The starting design is a 65-residue minibinder that meets its target, a PAS domain-containing protein from Kiloniella, with its second and third helices and the loop between them. Binding effects described here could turn out differently in experiments, because the structures and outcomes all come from a model.

Target sequence: MKSVSSLGFTSPRCQRLHDYWWELKYSCGQTVPKKSDFNPAAIKDILSHILIHDLSKPGQSLLRLAGTGIVDRLGFDPTGRDYVEFVAEDRRDAAYNELYKVASFPCGMRVILEGRYQSGLVHISESVGYPLCSDSGDYHFLVFIDDVLENIEWHQSPDKQLNYSKVNQRDYIDIGFGTPLSD

Starting binder: MLTEEEALDREAKRLMREMSPEELEEIRKKVREKYRNFGVDLSDEDVREIILADLRDALARRRKN

Structure prediction before any mutation:
């Protein structure tokens, strides 16, 4: 199996999605795997941590899927909502633009995130994602995984919600088209 | 001696066994509905594995408090 990335992941689940996406790329003979070839049953062991973004509508990152483990962490199901809603107002355009780079270069993206909750809970998570090619040939479907590396909890309530996310580190992953400039 | 991972798995399995049939069926239905939009019909074993994974993650978060 060939891998064009030497980026090491802290999360074994992030590594698992990375490996699966590259396996699809390699086997399909295309630069971006088709969404129709992406088989959730083949990754059922990490499916609970998967997010699917749909960037087809300009300015919006519609969440088509938030895995059950993510829903449990957040205290609500964000599926069907715009991801930008969960970002601080003054950061929303930037957040959308970073996701759009994954679709438009195209490229992969790995981030270390800090999620802060109303309860005072802080998560440190690792996330990696890649584009998928739609039936129409665009790359607006993005598959991401988000896996908690550290969990700092004083008290957890099912009704507590995410306040905001902060990116602590971002790396782009070259999938054959180069990468955007960081920062 | 059990590793932390083995202990979490054992406890998750215990919690699943102690659920009422009504509670478990409701969770199974929610899991299937969540993933149906991708055209994959999850087997009963796939659903079980997802529920156990979610329980292990929740237990791990609780134990660190």
């Amino acid at each position: 199996m060939k891998s064009v990335s030497s980026l090491g992941f802290t999360s074994p689940r992030c590594q698992r999605l990375h490996d699966y996406w590259w396996e699809l790329k390699y086997s399909c003979g295309q630069t971006v795997p088709k969404k129709s070839d992406f088989n959730p049953a083949a990754i059922k062991d990490i499916l609970s941590h998967i997010l699917i973004h749909d960037l087809s509508k300009p300015g919006q990152s519609l969440l088509r899927l938030a895995g059950t483990g993510i829903v449990d962490r957040l205290g609500f199901d964000p599926t069907g909502r715009d991801y930008v809603e969960f970002v601080a107002e003054d950061r929303r355009d930037a957040a959308y633009n970073e996701l759009y780079k994954v679709a438009s270069f195209p490229c992969g993206m790995r981030v270390i995130l800090e999620g802060r909750y109303q309860s005072g809970l802080v998560h440190i998570s690792e996330s990696v994602g890649y584009p998928l090619c739609s039936d129409s040939g665009d790359y607006h479907f993005l598959v991401f995984i988000d896996d908690v590396l550290e969990n700092i909890e004083w008290h957890q309530s099912p009704d507590k919600q995410l306040n905001y996310s902060k990116v602590n580190q971002r790396d782009y992953i070259d999938i054959g088209f180069g990468t955007p400039l960081s920062d | 001696m059990l590793t932390e991972e083995e202990a979490l798995d054992r406890e998750a399995k215990r919690l699943m066994r102690e659920m009422s049939p009504e509670e478990l069926e409701e969770i199974r239905k929610k899991v299937r509905e969540k993933y149906r939009n991708f055209g994959v019909d999850l087997s009963d074993e796939d659903v079980r594995e997802i529920i156990l994974a979610d329980l292990r993650d929740a237990l791990a978060r609780r134990r660190k408090n």

From the second helix, binder Lys34 and Tyr35 rest against the target around Leu65 and Thr68. In the loop, binder Phe38 lies on a nonpolar patch formed by target Pro40, Ile52 and Leu65. The third helix supplies polar contacts: binder Asp46 pairs with target Lys44, Asp54 hydrogen-bonds to target Ser48 and Thr68, and Asp57 reaches target Arg13 and His49. Each candidate is made from the current lead, initially this design, and compared with it.

## Arg62 to Pro

What does mutating binder Arg62 to Pro, late in the third helix, do? It is predicted to be neutral, and the lead stays. Neither residue holds a steady contact with the target. The pose shifts, trading contacts such as the salt bridge from binder Asp46 to target Lys44 for new ones along the loop. Proline disrupts helices, but perhaps matters little this near the chain's end.

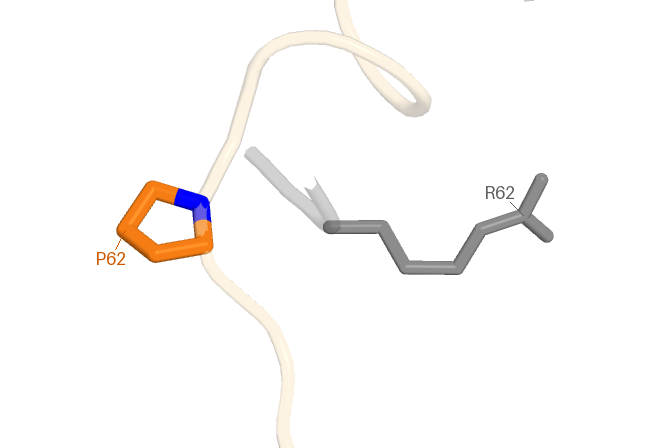
Arg62 to Pro, with the old binder overlaid on the new pose, the old side chain gray and the new one orange; target residues, blue in these close-ups, are too distant to appear here. The close-ups each come from a single predicted structure, whose polar contacts are dashed; only those that persist from model to model count as bonds in the text.

## Val40 to Pro

How does the binder's loop take Val40 to Pro? This candidate comes out far ahead in the prediction and becomes the current lead. Valine touched target Pro40, whereas the proline rests on target Asn39 in a shifted pose. Binder Gly39 gains a backbone hydrogen bond with target Phe38, binder Asn37 gains one to target Lys35, and binder Tyr35 reaches target Pro40. Binder Lys34 gives up its links to target Thr68, Asp77 and Thr79. Proline restricts the backbone, so it may hold the loop in a shape that fits the target.

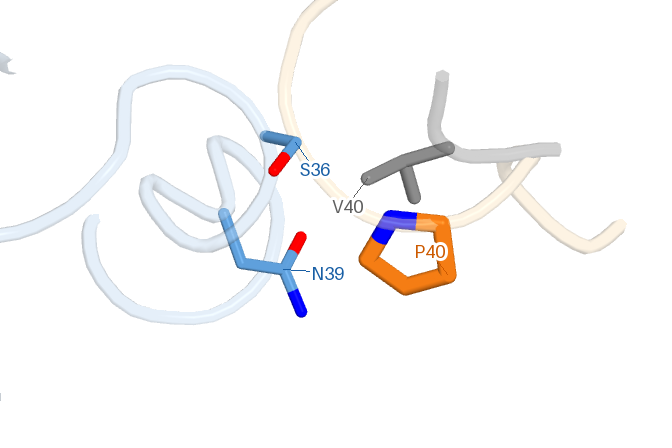
Val40 to Pro beside target Ser36 and Asn39, with the old binder overlaid on the new pose.

## Tyr35 to Arg

What happens when Tyr35, in the binder's second helix, becomes Arg? The modelled interface deteriorates, so Tyr35 stays. The ring lay against target Pro40, Leu47 and Leu65; arginine keeps Pro40 and Leu65 but misses Leu47. Binder Gly39 also loses its backbone bond to target Phe38. A flexible, charged side chain probably covers this nonpolar surface less well than an aromatic ring.

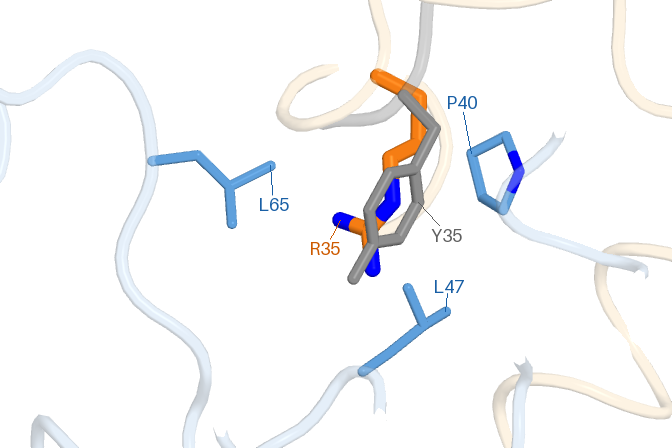
Tyr35 to Arg, with target Pro40, Leu47 and Leu65.

## Asp57 to Thr

And Asp57 to Thr, on the binder's third helix? The candidate falls far behind in the prediction and is dropped. Aspartate formed a salt bridge with target Arg13, hydrogen-bonded to His49 and touched Ser48. Threonine retains only the Ser48 contact, and binder Phe38 slips off target Pro40. The likely cause is the missing carboxylate, since a neutral hydroxyl cannot balance the arginine's charge.

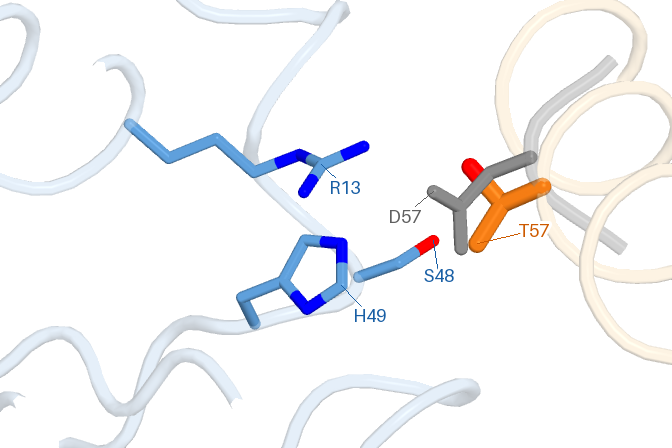
Asp57 to Thr, with target Arg13, Ser48 and His49.

## Asp46 to Glu

Does it matter if Asp46, early in the third helix, grows into Glu? The mutation is predicted to be beneficial and joins the current lead. Both residues sit against target Ala41, while binder Ile50 moves from target Lys44 to target Pro40 and Ala41. Glutamate's extra methylene offers more nonpolar surface and generally suits helices, though the contacts alone do not settle the reason.

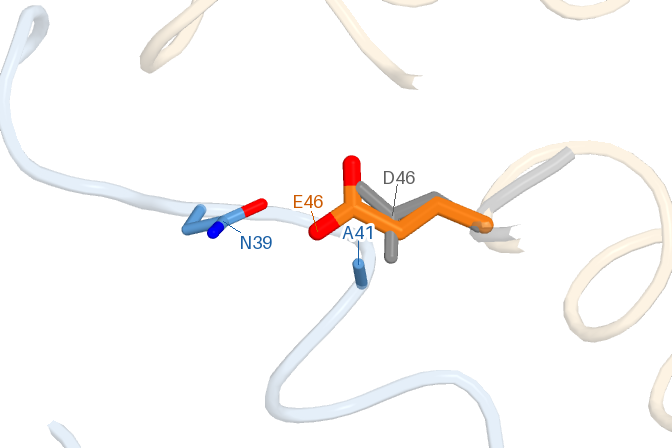
Asp46 to Glu, with target Asn39 and Ala41.

## Asp54 to Glu

What about the same lengthening further along that helix, Asp54 to Glu? The prediction is essentially level, and Asp54 is kept. Aspartate touched and hydrogen-bonded to target Thr68, whereas glutamate only grazes target Leu47, Ser48 and Thr68. That hydrogen bond appears to contribute little overall.

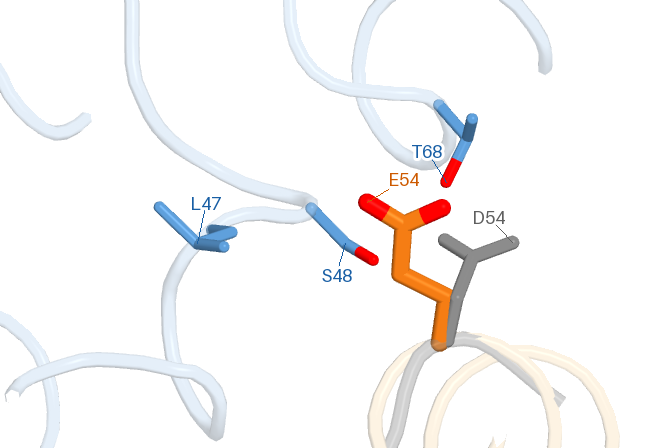
Asp54 to Glu, with target Leu47, Ser48 and Thr68.

## Asn37 to Gly

What follows from mutating Asn37 to Gly in the binder's loop? The modelled interface improves, making this the current lead. The hydrogen bond to target Lys35 comes from the backbone, so it survives the loss of the side chain. Next door, binder Phe38 now reaches target Leu132, while binder Ile50 leaves target Ala41. Glycine's backbone freedom may let the loop turn more easily and seat the phenylalanine.

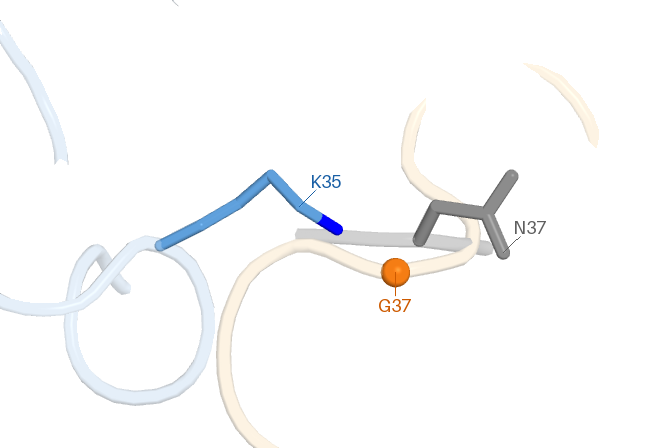
Asn37 to Gly, with target Lys35.

## Glu49 to Phe

How does Glu49 to Phe, on the third helix, compare? It is predicted to be neutral and is not carried forward. Acid and aromatic ring alike lie against target Lys44. Glutamate made no salt bridge there, which may explain why its charge is dispensable.

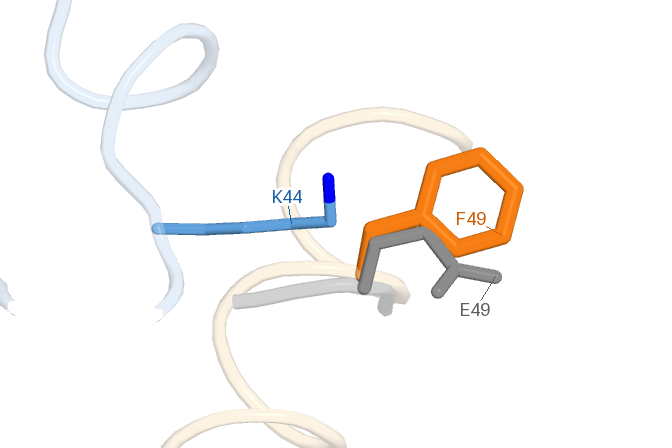
Glu49 to Phe, with target Lys44.

## Asp54 to Glu, alongside Gly37

What does Asp54 to Glu do now that the binder carries Gly37? Again it comes out about even in the prediction, leaving the lead unchanged. Aspartate's hydrogen bonds to target Ser48 and Thr68 give way to glancing contacts with those residues and Leu47. Binder Lys34 gains a backbone hydrogen bond to target Arg64, which might offset the loss.

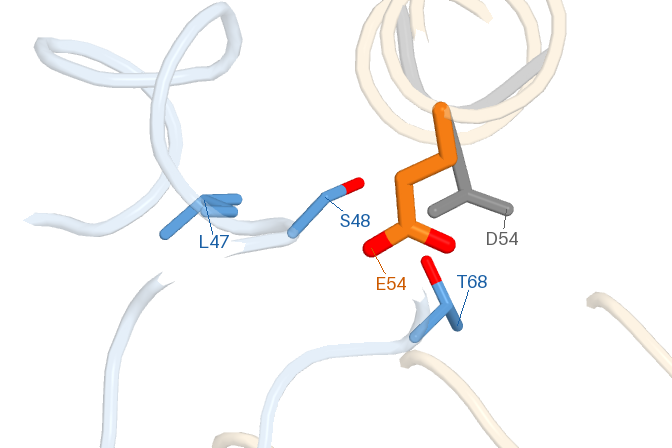
Asp54 to Glu in the Gly37 binder, with target Leu47, Ser48 and Thr68.

## Phe38 to Tyr

What is the effect of Phe38 to Tyr, which adds a hydroxyl to the ring in the binder's loop? The modelled interface holds steady, and phenylalanine remains. Tyrosine keeps the contacts with target Lys35, Pro40 and Ile52 but loses Leu132. The shared ring seems to do most of the work.

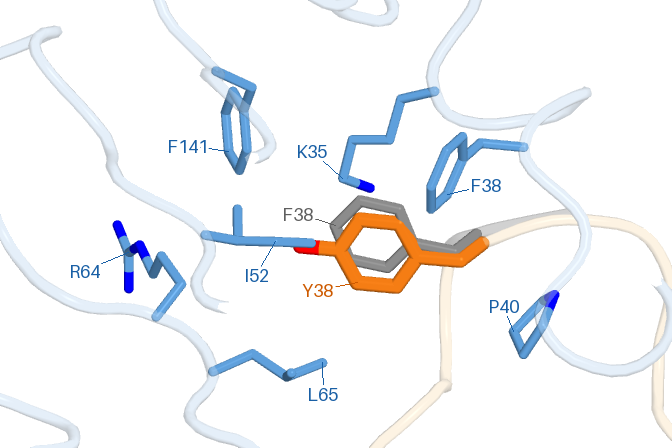
Phe38 to Tyr on the binder, with target Lys35, Phe38, Pro40, Ile52, Arg64, Leu65 and Phe141.

## Glu46 to Val

Where does Glu46 to Val leave the binder? It finishes level with the current lead in the prediction, so Glu46 stays. Valine also rests on target Ala41, and binder Ile50 swaps target Pro40 for Lys44. Charge thus seems unnecessary at this helix position. Glutamate and valine both offer more nonpolar surface than the original aspartate, which could be what Ala41 suits.

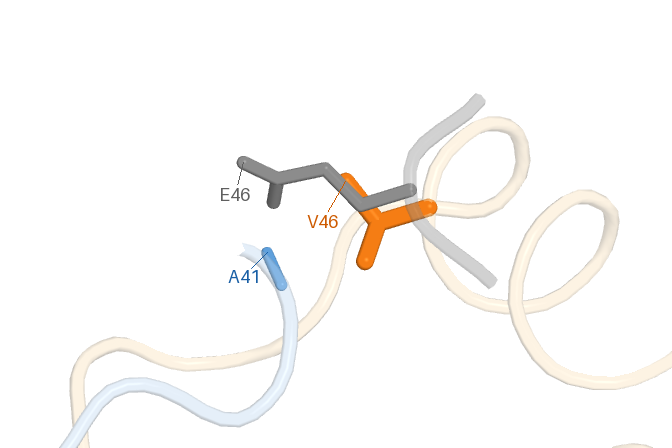
Glu46 to Val, with target Ala41.

## Asp54 to Thr

What if binder Asp54 becomes Thr? The mutation is predicted to be neutral and is set aside. Threonine still touches target Thr68, but without the hydrogen bonds to it and Ser48. Together with the glutamate results, this suggests that neither those bonds nor the charge is essential.

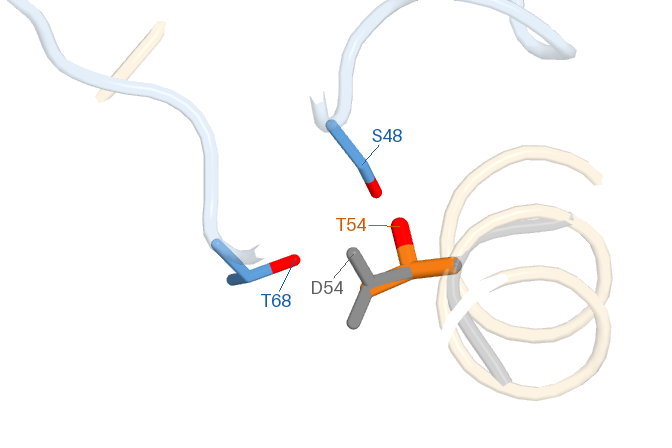
Asp54 to Thr, with target Ser48 and Thr68.

## Gly39 to Glu

How does the loop respond to Gly39 to Glu? This candidate comes out behind in the prediction, and the lead keeps Gly39. Glycine made backbone-to-backbone hydrogen bonds with target Lys35, Ser36 and Phe38; glutamate merely brushes target Ser36, Phe38, Asn39 and Pro40. Binder Phe38 also loses target Leu132, and binder Pro40 loses target Asn39. A side chain here probably prevents the close approach or the backbone shape those bonds require.

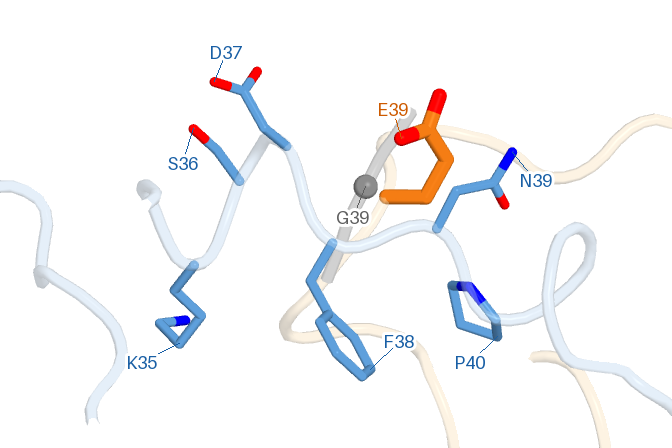
Gly39 to Glu, with the target stretch from Lys35 to Pro40.

## Glu49 to Gln

Does swapping acid for amide, binder Glu49 to Gln, register? The modelled interface is about the same, and the mutation is not adopted. Glutamine lies against target Lys44 just as glutamate did, again suggesting a contact that depends little on charge.

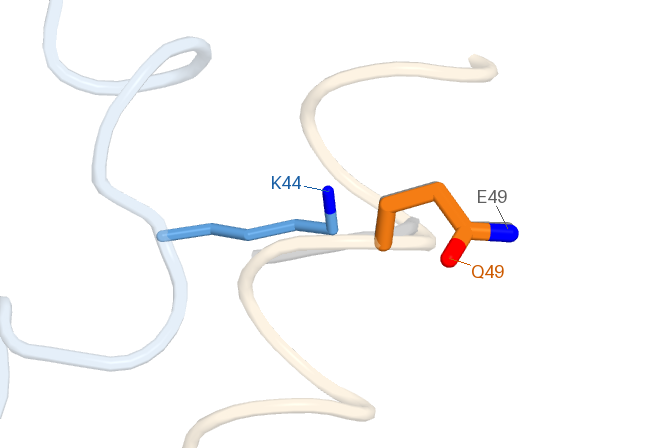
Glu49 to Gln, with target Lys44.

## Glu49 to Lys

What comes of reversing the charge, binder Glu49 to Lys? The prediction shows no real difference, so Glu49 is retained. Lysine still touches target Lys44, and binder Ile50 regains target Ala41. Like charges might be expected to repel, but these flexible side chains can presumably keep their tips apart.

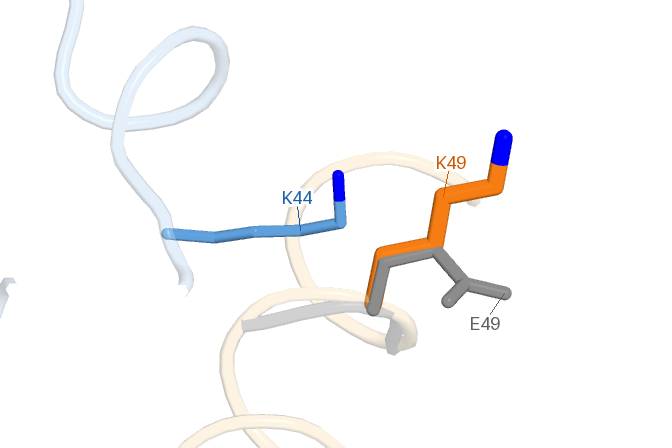
Glu49 to Lys, with target Lys44.

## What the target wants

The best design carries Asn37 to Gly, Val40 to Pro and Asp46 to Glu. It comes out far ahead of the start in the prediction, with a confidently modelled interface.

Final binder: MLTEEEALDREAKRLMREMSPEELEEIRKKVREKYRGFGPDLSDEEVREIILADLRDALARRRKN

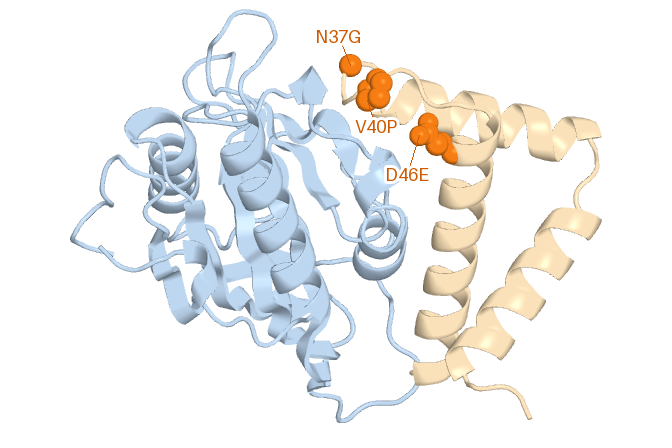
The final complex, with the target pale blue, the binder pale orange and the side chains that differ from the start shown as orange spheres.

The predictions favor a binder loop that lies backbone to backbone with the target between Lys35 and Phe38, with glycine at binder positions 37 and 39 and proline at 40. They also favor aromatic rings on the neighboring nonpolar surface: binder Tyr35 over target Pro40, Leu47 and Leu65, and Phe or Tyr at binder position 38 against target Pro40 and Ile52.

On the third helix, the key predicted requirement is Asp57, whose carboxylate meets target Arg13 and His49. Binder position 46 does better with Glu or Val than with Asp beside target Ala41, while positions 49 and 54 tolerate every replacement tried. The changes to avoid, by these predictions, are removing the acid at 57, replacing the ring at 35 with arginine, and putting a side chain such as glutamate at 39.